# Side-chain swaps in a nanobody directed at a PUA domain

The target was the PUA domain of probable tRNA pseudouridine synthase B from Thermoplasma volcanium: YPKIVAKKSAVENIAHGSDLYVGGVKLIDGNFQKGDRVCVLSEDNELLGTGIARCDSSNLFMKVVDFDHIFVEAKHG

The starting binder was a nanobody (VHH): QVQLVETGGGLVQPGGSLRLSCTASGFTESTYNLYWVRQAPGKGLEWLSGINVATGSTSYARSVKGRFTISRDNAKNTLYLQMNSLQPDDTAVYFCVKLVYNPSTNIYRLYWGQGTQVTVSS

The two are predicted to dock like this:
Amino acid sequence: YPKIVAKKSAVENIAHGSDLYVGGVKLIDGNFQKGDRVCVLSEDNELLGTGIARCDSSNLFMKVVDFDHIFVEAKHG
Amino acid sequence: QVQLVETGGGLVQPGGSLRLSCTASGFTESTYNLYWVRQAPGKGLEWLSGINVATGSTSYARSVKGRFTISRDNAKNTLYLQMNSLQPDDTAVYFCVKLVYNPSTNIYRLYWGQGTQVTVSS
Repeated sequence: YPKIVAKKSAVENIAHGSDLYVGGVKLIDGNFQKGDRVCVLSEDNELLGTGIARCDSSNLFMKVVDFDHIFVEAKHG
Repeated sequence: QVQLVETGGGLVQPGGSLRLSCTASGFTESTYNLYWVRQAPGKGLEWLSGINVATGSTSYARSVKGRFTISRDNAKNTLYLQMNSLQPDDTAVYFCVKLVYNPSTNIYRLYWGQGTQVTVSS
């Protein structure tokens, strides 16, 4: 799957069940279109989750990933 | 080396207007999109508006459509956000964001400015 690297600041939000918004994206490795399956990684290359892209990689706006699986736990939950 | 600098924030009364500017320098990668994003106190990041560099096409979040206008000046390498009819709920730090693409690595990258504070209060 195309890889989206989330900013460190977004990791805690994802762990609490938030979807990935454009503000949490650091970089994208690969190309995707709306509806494609993507994976989301931390800056340390740890898998945070997988889900469906809500926009194209070349034109990000608002929600980027609608998660269907989250693999990271909230630290203060 | 690369830098985005936002200016134009400040204190404004409800119903007022501000124009934000974002100047880019040091970029060598192709730019695909430019965005404005904000973060209200204690809240997450909210995407506001974007402009596609190749087509000039603009888009807006529903919360700001009709009140905010994104534009750019290629000669000055500057992105603008005209904000009208400001309300207390618009209080936030506003960020300029640049999406670039490197076809040699197939990587899209987002660059963020440090933000400018906008406060809407009587």

All complexes were modelled, so structures and binding outcomes alike are predictions rather than measurements. Numbering is sequential along each chain and follows no antibody scheme. Residues belong to the binder unless marked as the target's.

In the starting model, CDR3 ran along target K26 to N31, a strand and the loop after it, held by backbone hydrogen bonds. CDR1 met a second target loop at S58 to L60. From the framework, W47 lay against target F61 and M62, and L45 and W112 covered target G23. Each round altered the baseline, meaning the best design up to that point.

## CDR1 and CDR3 across the site

Round 1 combined Y35W in CDR1 with L110Y in CDR3. Relative to the baseline, the pair was predicted to strongly disfavor complex formation. Y35 had hydrogen-bonded to the backbone of target L60, and L110 had rested against target V25 and L60. The variant could not be placed reliably. Two larger side chains may have crowded target L60, though their effects were not separated.

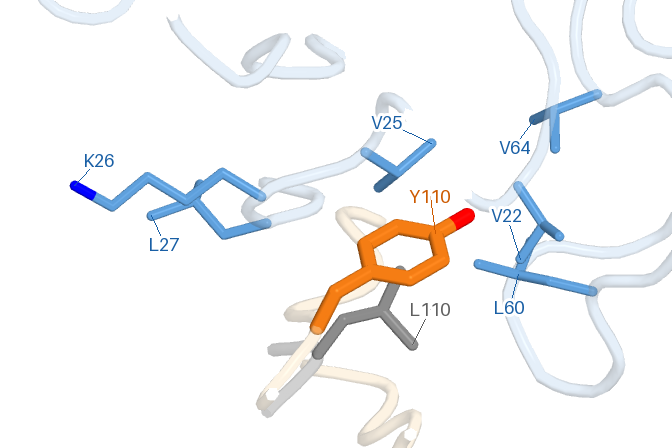
L110Y overlaid on the earlier pose near target V25, K26 and L60, with the old side chain gray, the new one orange and target residues blue. The close-ups each come from a single predicted structure, whose polar contacts are dashed; the text goes by what most predictions agree on, which may be fewer bonds.

For the CDR1 swaps Y32F and N33K in round 2, the computed binding verdict was highly unfavorable. Y32 had contacted target S58, and N33 had hydrogen-bonded to target N59. No dependable complex emerged. A long, charged lysine may have been a poor substitute for the short amide, but it was not tested alone.

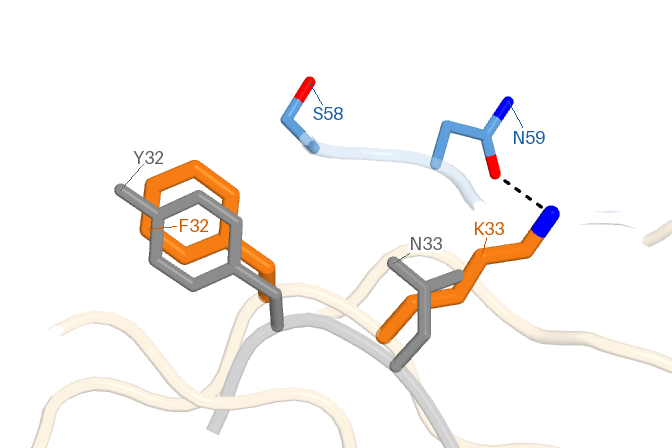
Y32F and N33K beside target S58 and N59.

Round 3 examined Y35G, and the result was a loss of predicted binding relative to the baseline. Glycine removed both the ring that touched target L60 and the hydroxyl that bonded to its backbone. The new binding geometry was uncertain; an empty space or a more flexible backbone could have been responsible.

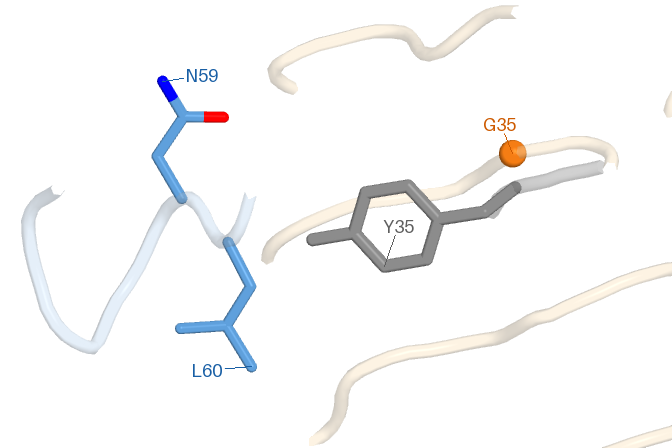
Y35G near target N59 and L60.

In round 4, the CDR3 swap N106F was predicted to diminish affinity. N106 had made a backbone hydrogen bond with target G30 and a further hydrogen bond to target N31. A bulky, nonpolar ring may have suited this polar loop poorly, although the model gave no trustworthy position for it.

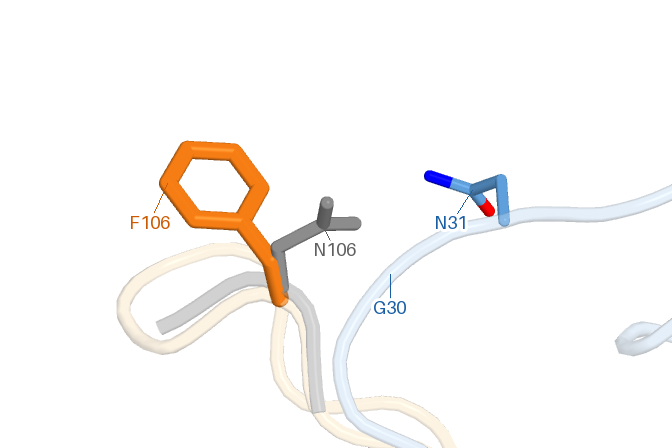
N106F beside target G30 and N31.

Round 5 placed N106I at the same site, and modelled binding deteriorated relative to the baseline. Isoleucine likewise had no polar group to offer target N31, and the placement again remained unsettled. Lost polarity could not be distinguished from altered shape as the cause.

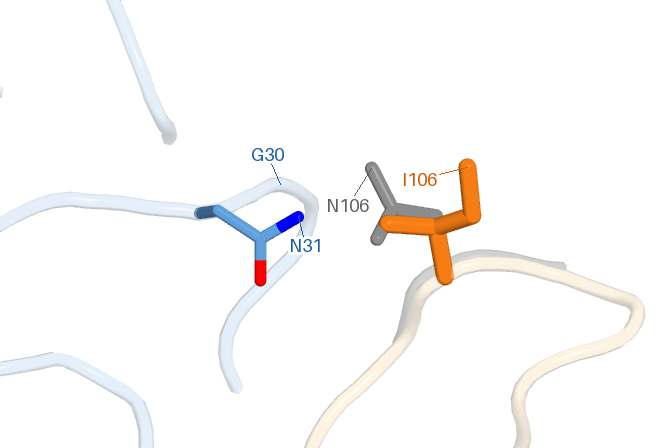
N106I beside target G30 and N31.

Versus the baseline, the round 6 variant, with L99E and I107V in CDR3, was predicted to bind far worse. L99 had leaned on target L60, and I107 on target L27 and D29. No reliable arrangement was found. Burying a carboxylate beside leucine would plausibly be costly, while the shorter valine may also have given up contact.

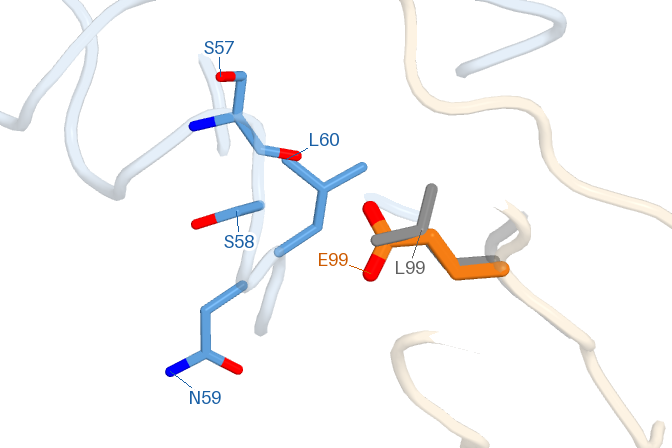
L99E overlaid on the earlier pose near target S58, N59 and L60.

Round 7 paired N106L with L110M, which in the model appeared to greatly disfavor complex formation. The swaps replaced the amide beside target N31 and the branched leucine against target V25 and L60. Methionine is also hydrophobic, but is longer and more flexible. Without a credible structure, the loss could not be assigned to either swap.

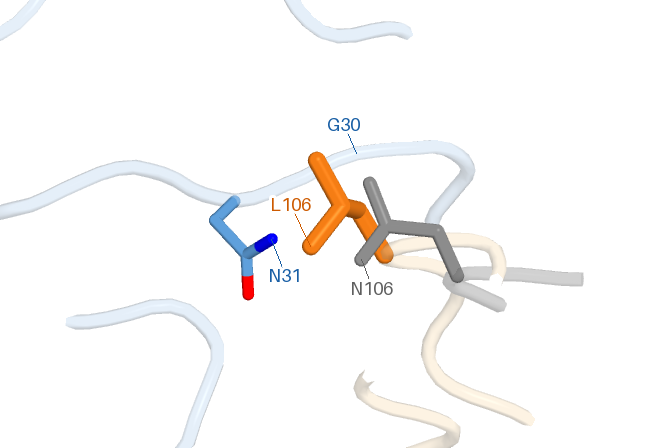
N106L overlaid on the earlier pose beside target G30 and N31.

For Y108Q in CDR3, tested in round 8, the predicted verdict was strongly unfavorable. Y108 had spanned both target segments, touching target I28, N31, S57 and S58 and hydrogen-bonding to target N31 and the backbone of target I28. The variant's contacts were undetermined. Glutamine can form hydrogen bonds, but probably lacked the reach and broad surface of tyrosine.

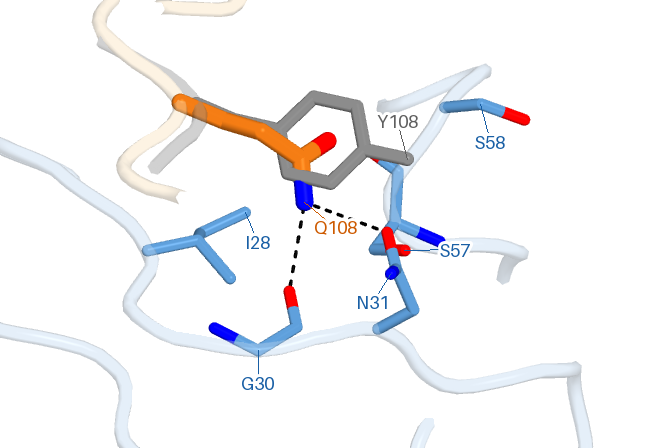
Y108Q among target I28, N31, S57 and S58.

Round 9 examined Y35L, and the result was a large gain in predicted binding. Leucine gave up the tyrosine's hydrogen bond and only grazed target V22 and L60. N33 now bonded to the backbone of target L60, and N52 in CDR2 reached target N59, while L110 lost its backbone bond with target K26. A medium-sized hydrophobic residue may have let its neighbors settle against the loop while filling space that glycine had left empty. Y35L was carried forward.

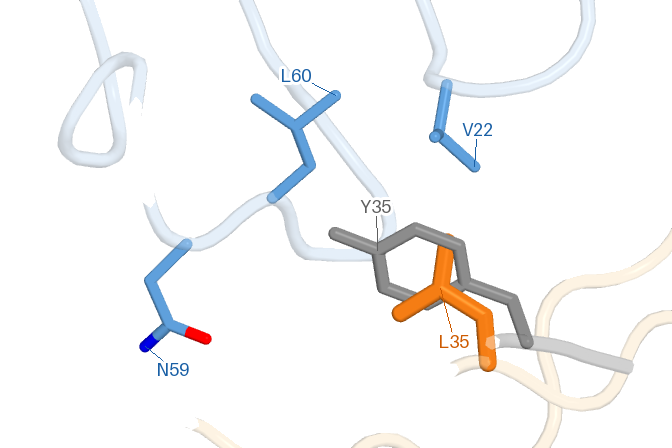
Y35L near target V22, N59 and L60.

## Contacts around target N31, S58 and N59

In round 10, N52D in CDR2 and Y101H in CDR3 together diminished computed affinity. Residue 52 still lay against target N59, and residue 101 still only brushed target N31. The contacts did not explain the loss.

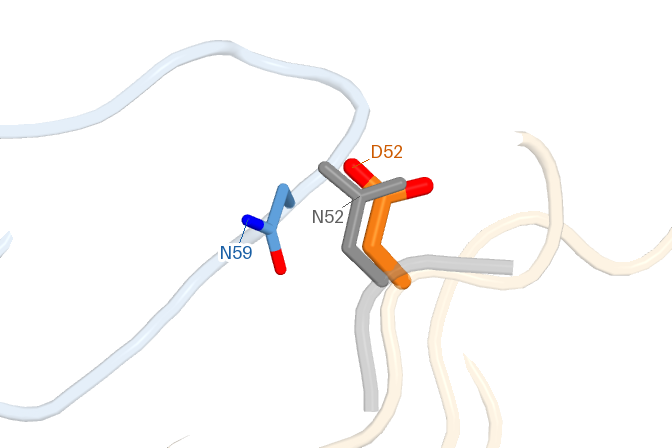
N52D beside target N59.

Round 11 introduced Y32F alone, and predicted binding persisted essentially unchanged. Phenylalanine met target S58 as tyrosine had, suggesting that the tyrosine hydroxyl contributed little. This made N33K the likelier problem in round 2, although the baseline had since changed. Y32 was retained.

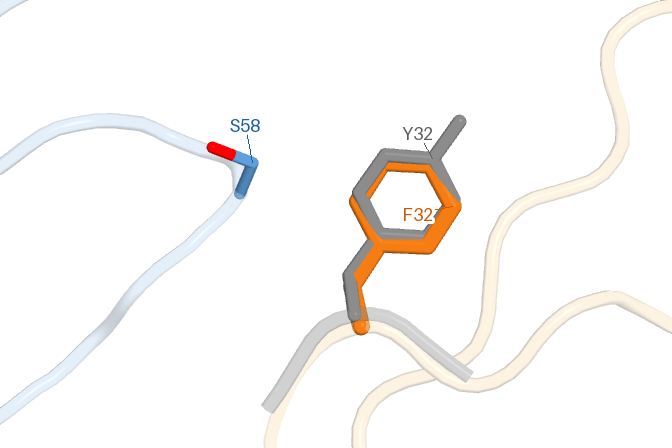
Y32F beside target S58.

Versus the baseline, N106V in round 12 was predicted to bind about equally well. Valine kept the contact and backbone bond with target G30 but lost the hydrogen bond to target N31, which therefore seemed dispensable here. The earlier losses at this position may have reflected larger side chains or a less tolerant baseline containing Y35. The swap was not adopted.

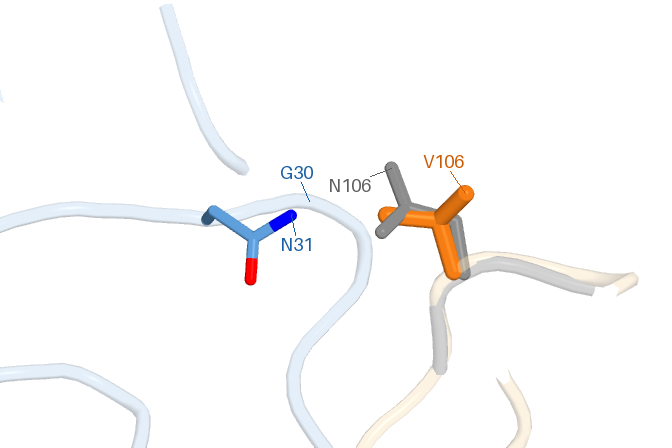
N106V beside target G30 and N31.

For Y108F with L110I in round 13, the modelled verdict was highly unfavorable. F108 preserved the ring contacts and the backbone bond with target I28, but lost the hydrogen bonds that Y108 made to target N31 and S57 in this baseline. I110 still touched target V25 and L60. The missing hydroxyl was the visible difference, yet the altered branching at 110 could also have caused the loss.

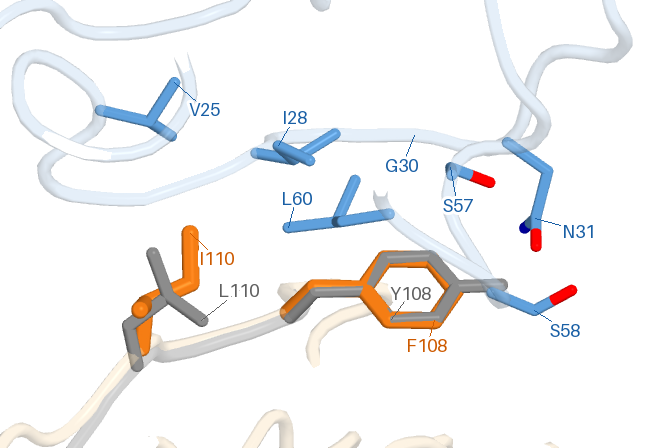
Y108F and L110I among target V25, I28, N31, S57 and L60.

Round 14 examined S30K in CDR1 with N52Y in CDR2, and the result was a predicted gain over the baseline. Y52 kept the contact with target N59 and extended it to target S58, whereas residue 30 had no lasting target contact before or after. Wider coverage of the loop by the ring was a plausible explanation, but neither swap was isolated. Both were carried forward.

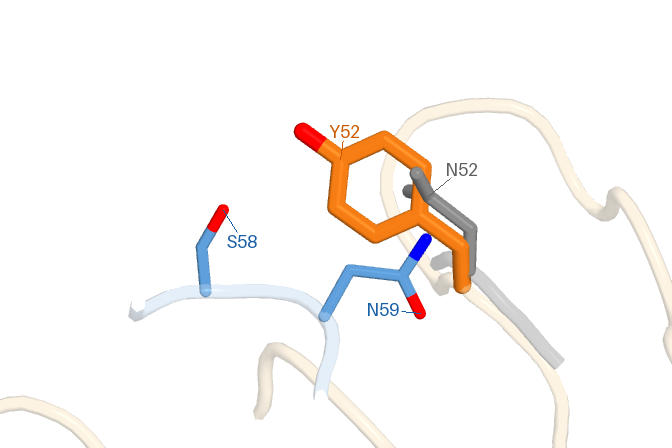
N52Y beside target S58 and N59.

## CDR3 along the target strand

In round 15, L110E was predicted to diminish affinity sharply. Leucine had occupied the nonpolar patch formed by target V25 and L60, and the variant had no well-defined binding mode. Glutamate would probably have had to shed water there with little compensation.

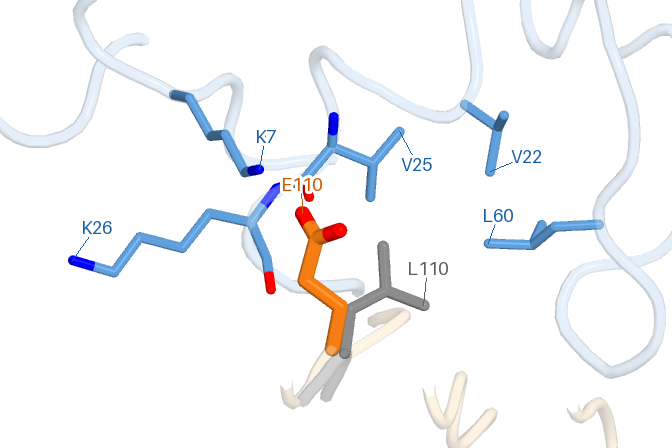
L110E overlaid on the earlier pose near target K7, V25, K26 and L60.

Round 16 tested L110I alone, and computed binding deteriorated greatly. This time the isoleucine variant could not be positioned with confidence. Isoleucine matches leucine in size and is similarly hydrophobic, but branches nearer the backbone, so the fit against target V25 and L60 seemed to depend on shape. The loss in round 13 thus could not be taken as proof that the Y108 hydroxyl was essential.

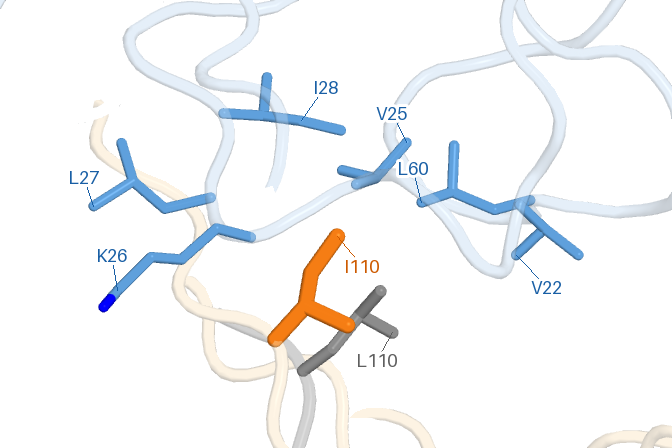
L110I near target V25, K26, I28 and L60.

Versus the baseline, Y108N in round 17 was expected to bind far worse. The swap removed the ring lying between target I28, N31, S57 and S58, and the resulting complex was poorly defined. As with glutamine, a smaller amide apparently could not replace tyrosine as a bridge between the two target segments.

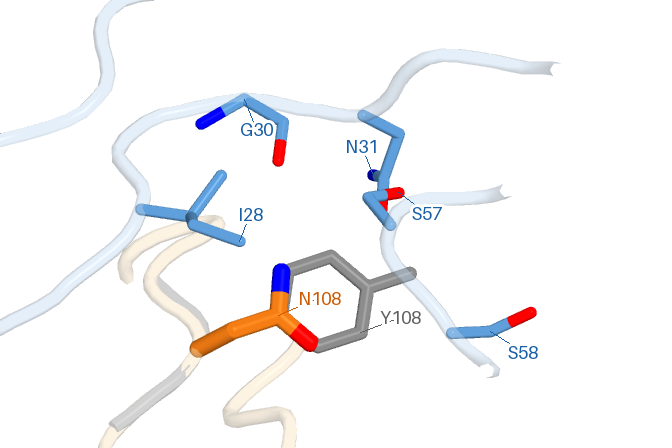
Y108N among target I28, N31, S57 and S58.

## Side chains facing target S58 and L27

Round 18 combined Y52R in CDR2 with R109T in CDR3, which was predicted to leave complex formation about unaffected. R52 formed a salt bridge with target D56 and stayed against target N59, but lost target S58. R109 had lightly touched target K26 and L27, whereas T109 skimmed only the former. Gains and losses may have cancelled, or the salt bridge may have been worth little. Neither swap was kept.

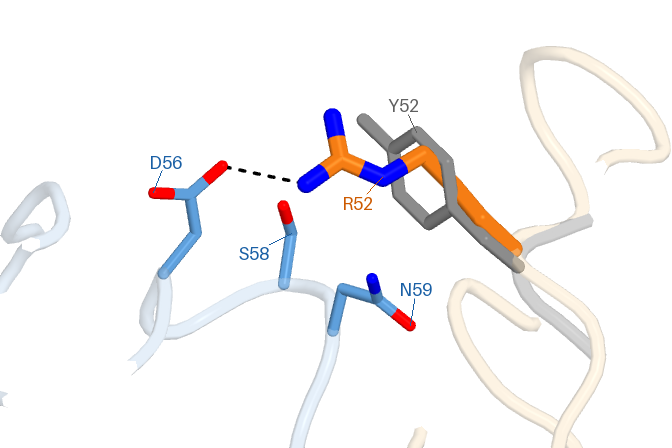
Y52R near target D56, S58 and N59.

For the CDR1 swap Y32T in round 19, the predicted verdict was favorable. Threonine maintained the contact with target S58 and added a hydrogen bond to its backbone, while R109 settled against target L27. Since phenylalanine had been neutral here, the benefit plausibly came from a hydroxyl held close to the main chain, where it could reach a partner that the tyrosine hydroxyl had not. Y32T was kept.

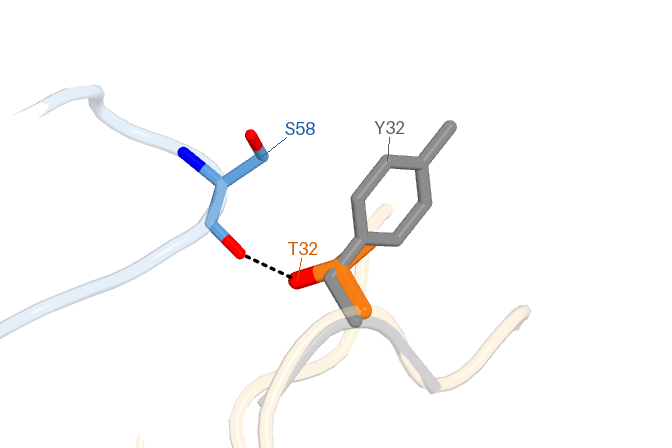
Y32T beside target S58.

## The whole interface

The best design overall carried S30K, Y32T, Y35L and N52Y. It was predicted to bind far better than the start, and its interface was modelled with confidence.

Its sequence was: QVQLVETGGGLVQPGGSLRLSCTASGFTEKTTNLLWVRQAPGKGLEWLSGIYVATGSTSYARSVKGRFTISRDNAKNTLYLQMNSLQPDDTAVYFCVKLVYNPSTNIYRLYWGQGTQVTVSS

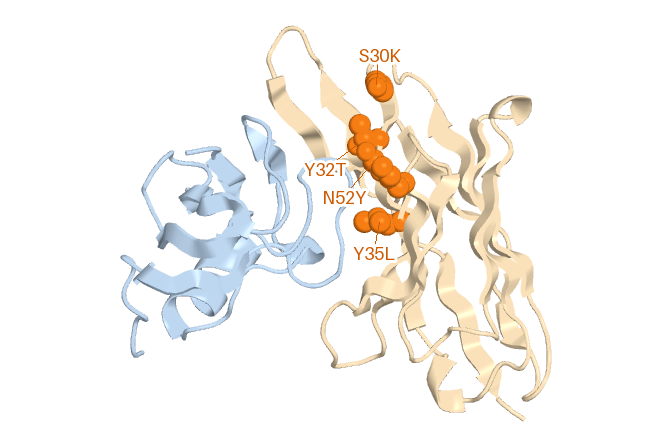
The final complex, with the target pale blue, the binder pale orange and side chains that differ from the start as orange spheres.

The predictions favored a binder that follows the target strand with CDR3 and meets the target loop at S57 to M62 with all three CDRs and W47. Within CDR3, they favored tyrosine at 108 to bridge the two segments and leucine at 110 against target V25 and L60. L99 and I107 supplied further hydrophobic contact, though they were changed only together. The framework contacts from L45, W47 and W112 were never varied.

Around target S58 to L60, the preferred combination was a small hydroxyl-bearing residue at 32, a hydrogen-bonding asparagine at 33 and a medium aliphatic residue at 35. Tyrosine or arginine appeared acceptable at 52, each tested alongside another swap, and position 106 tolerated valine once L35 was present. The predictions argued against charge or beta-branching at 110, amides at 108, glycine or tyrosine at 35 and, at least in the starting background, larger nonpolar side chains at 106.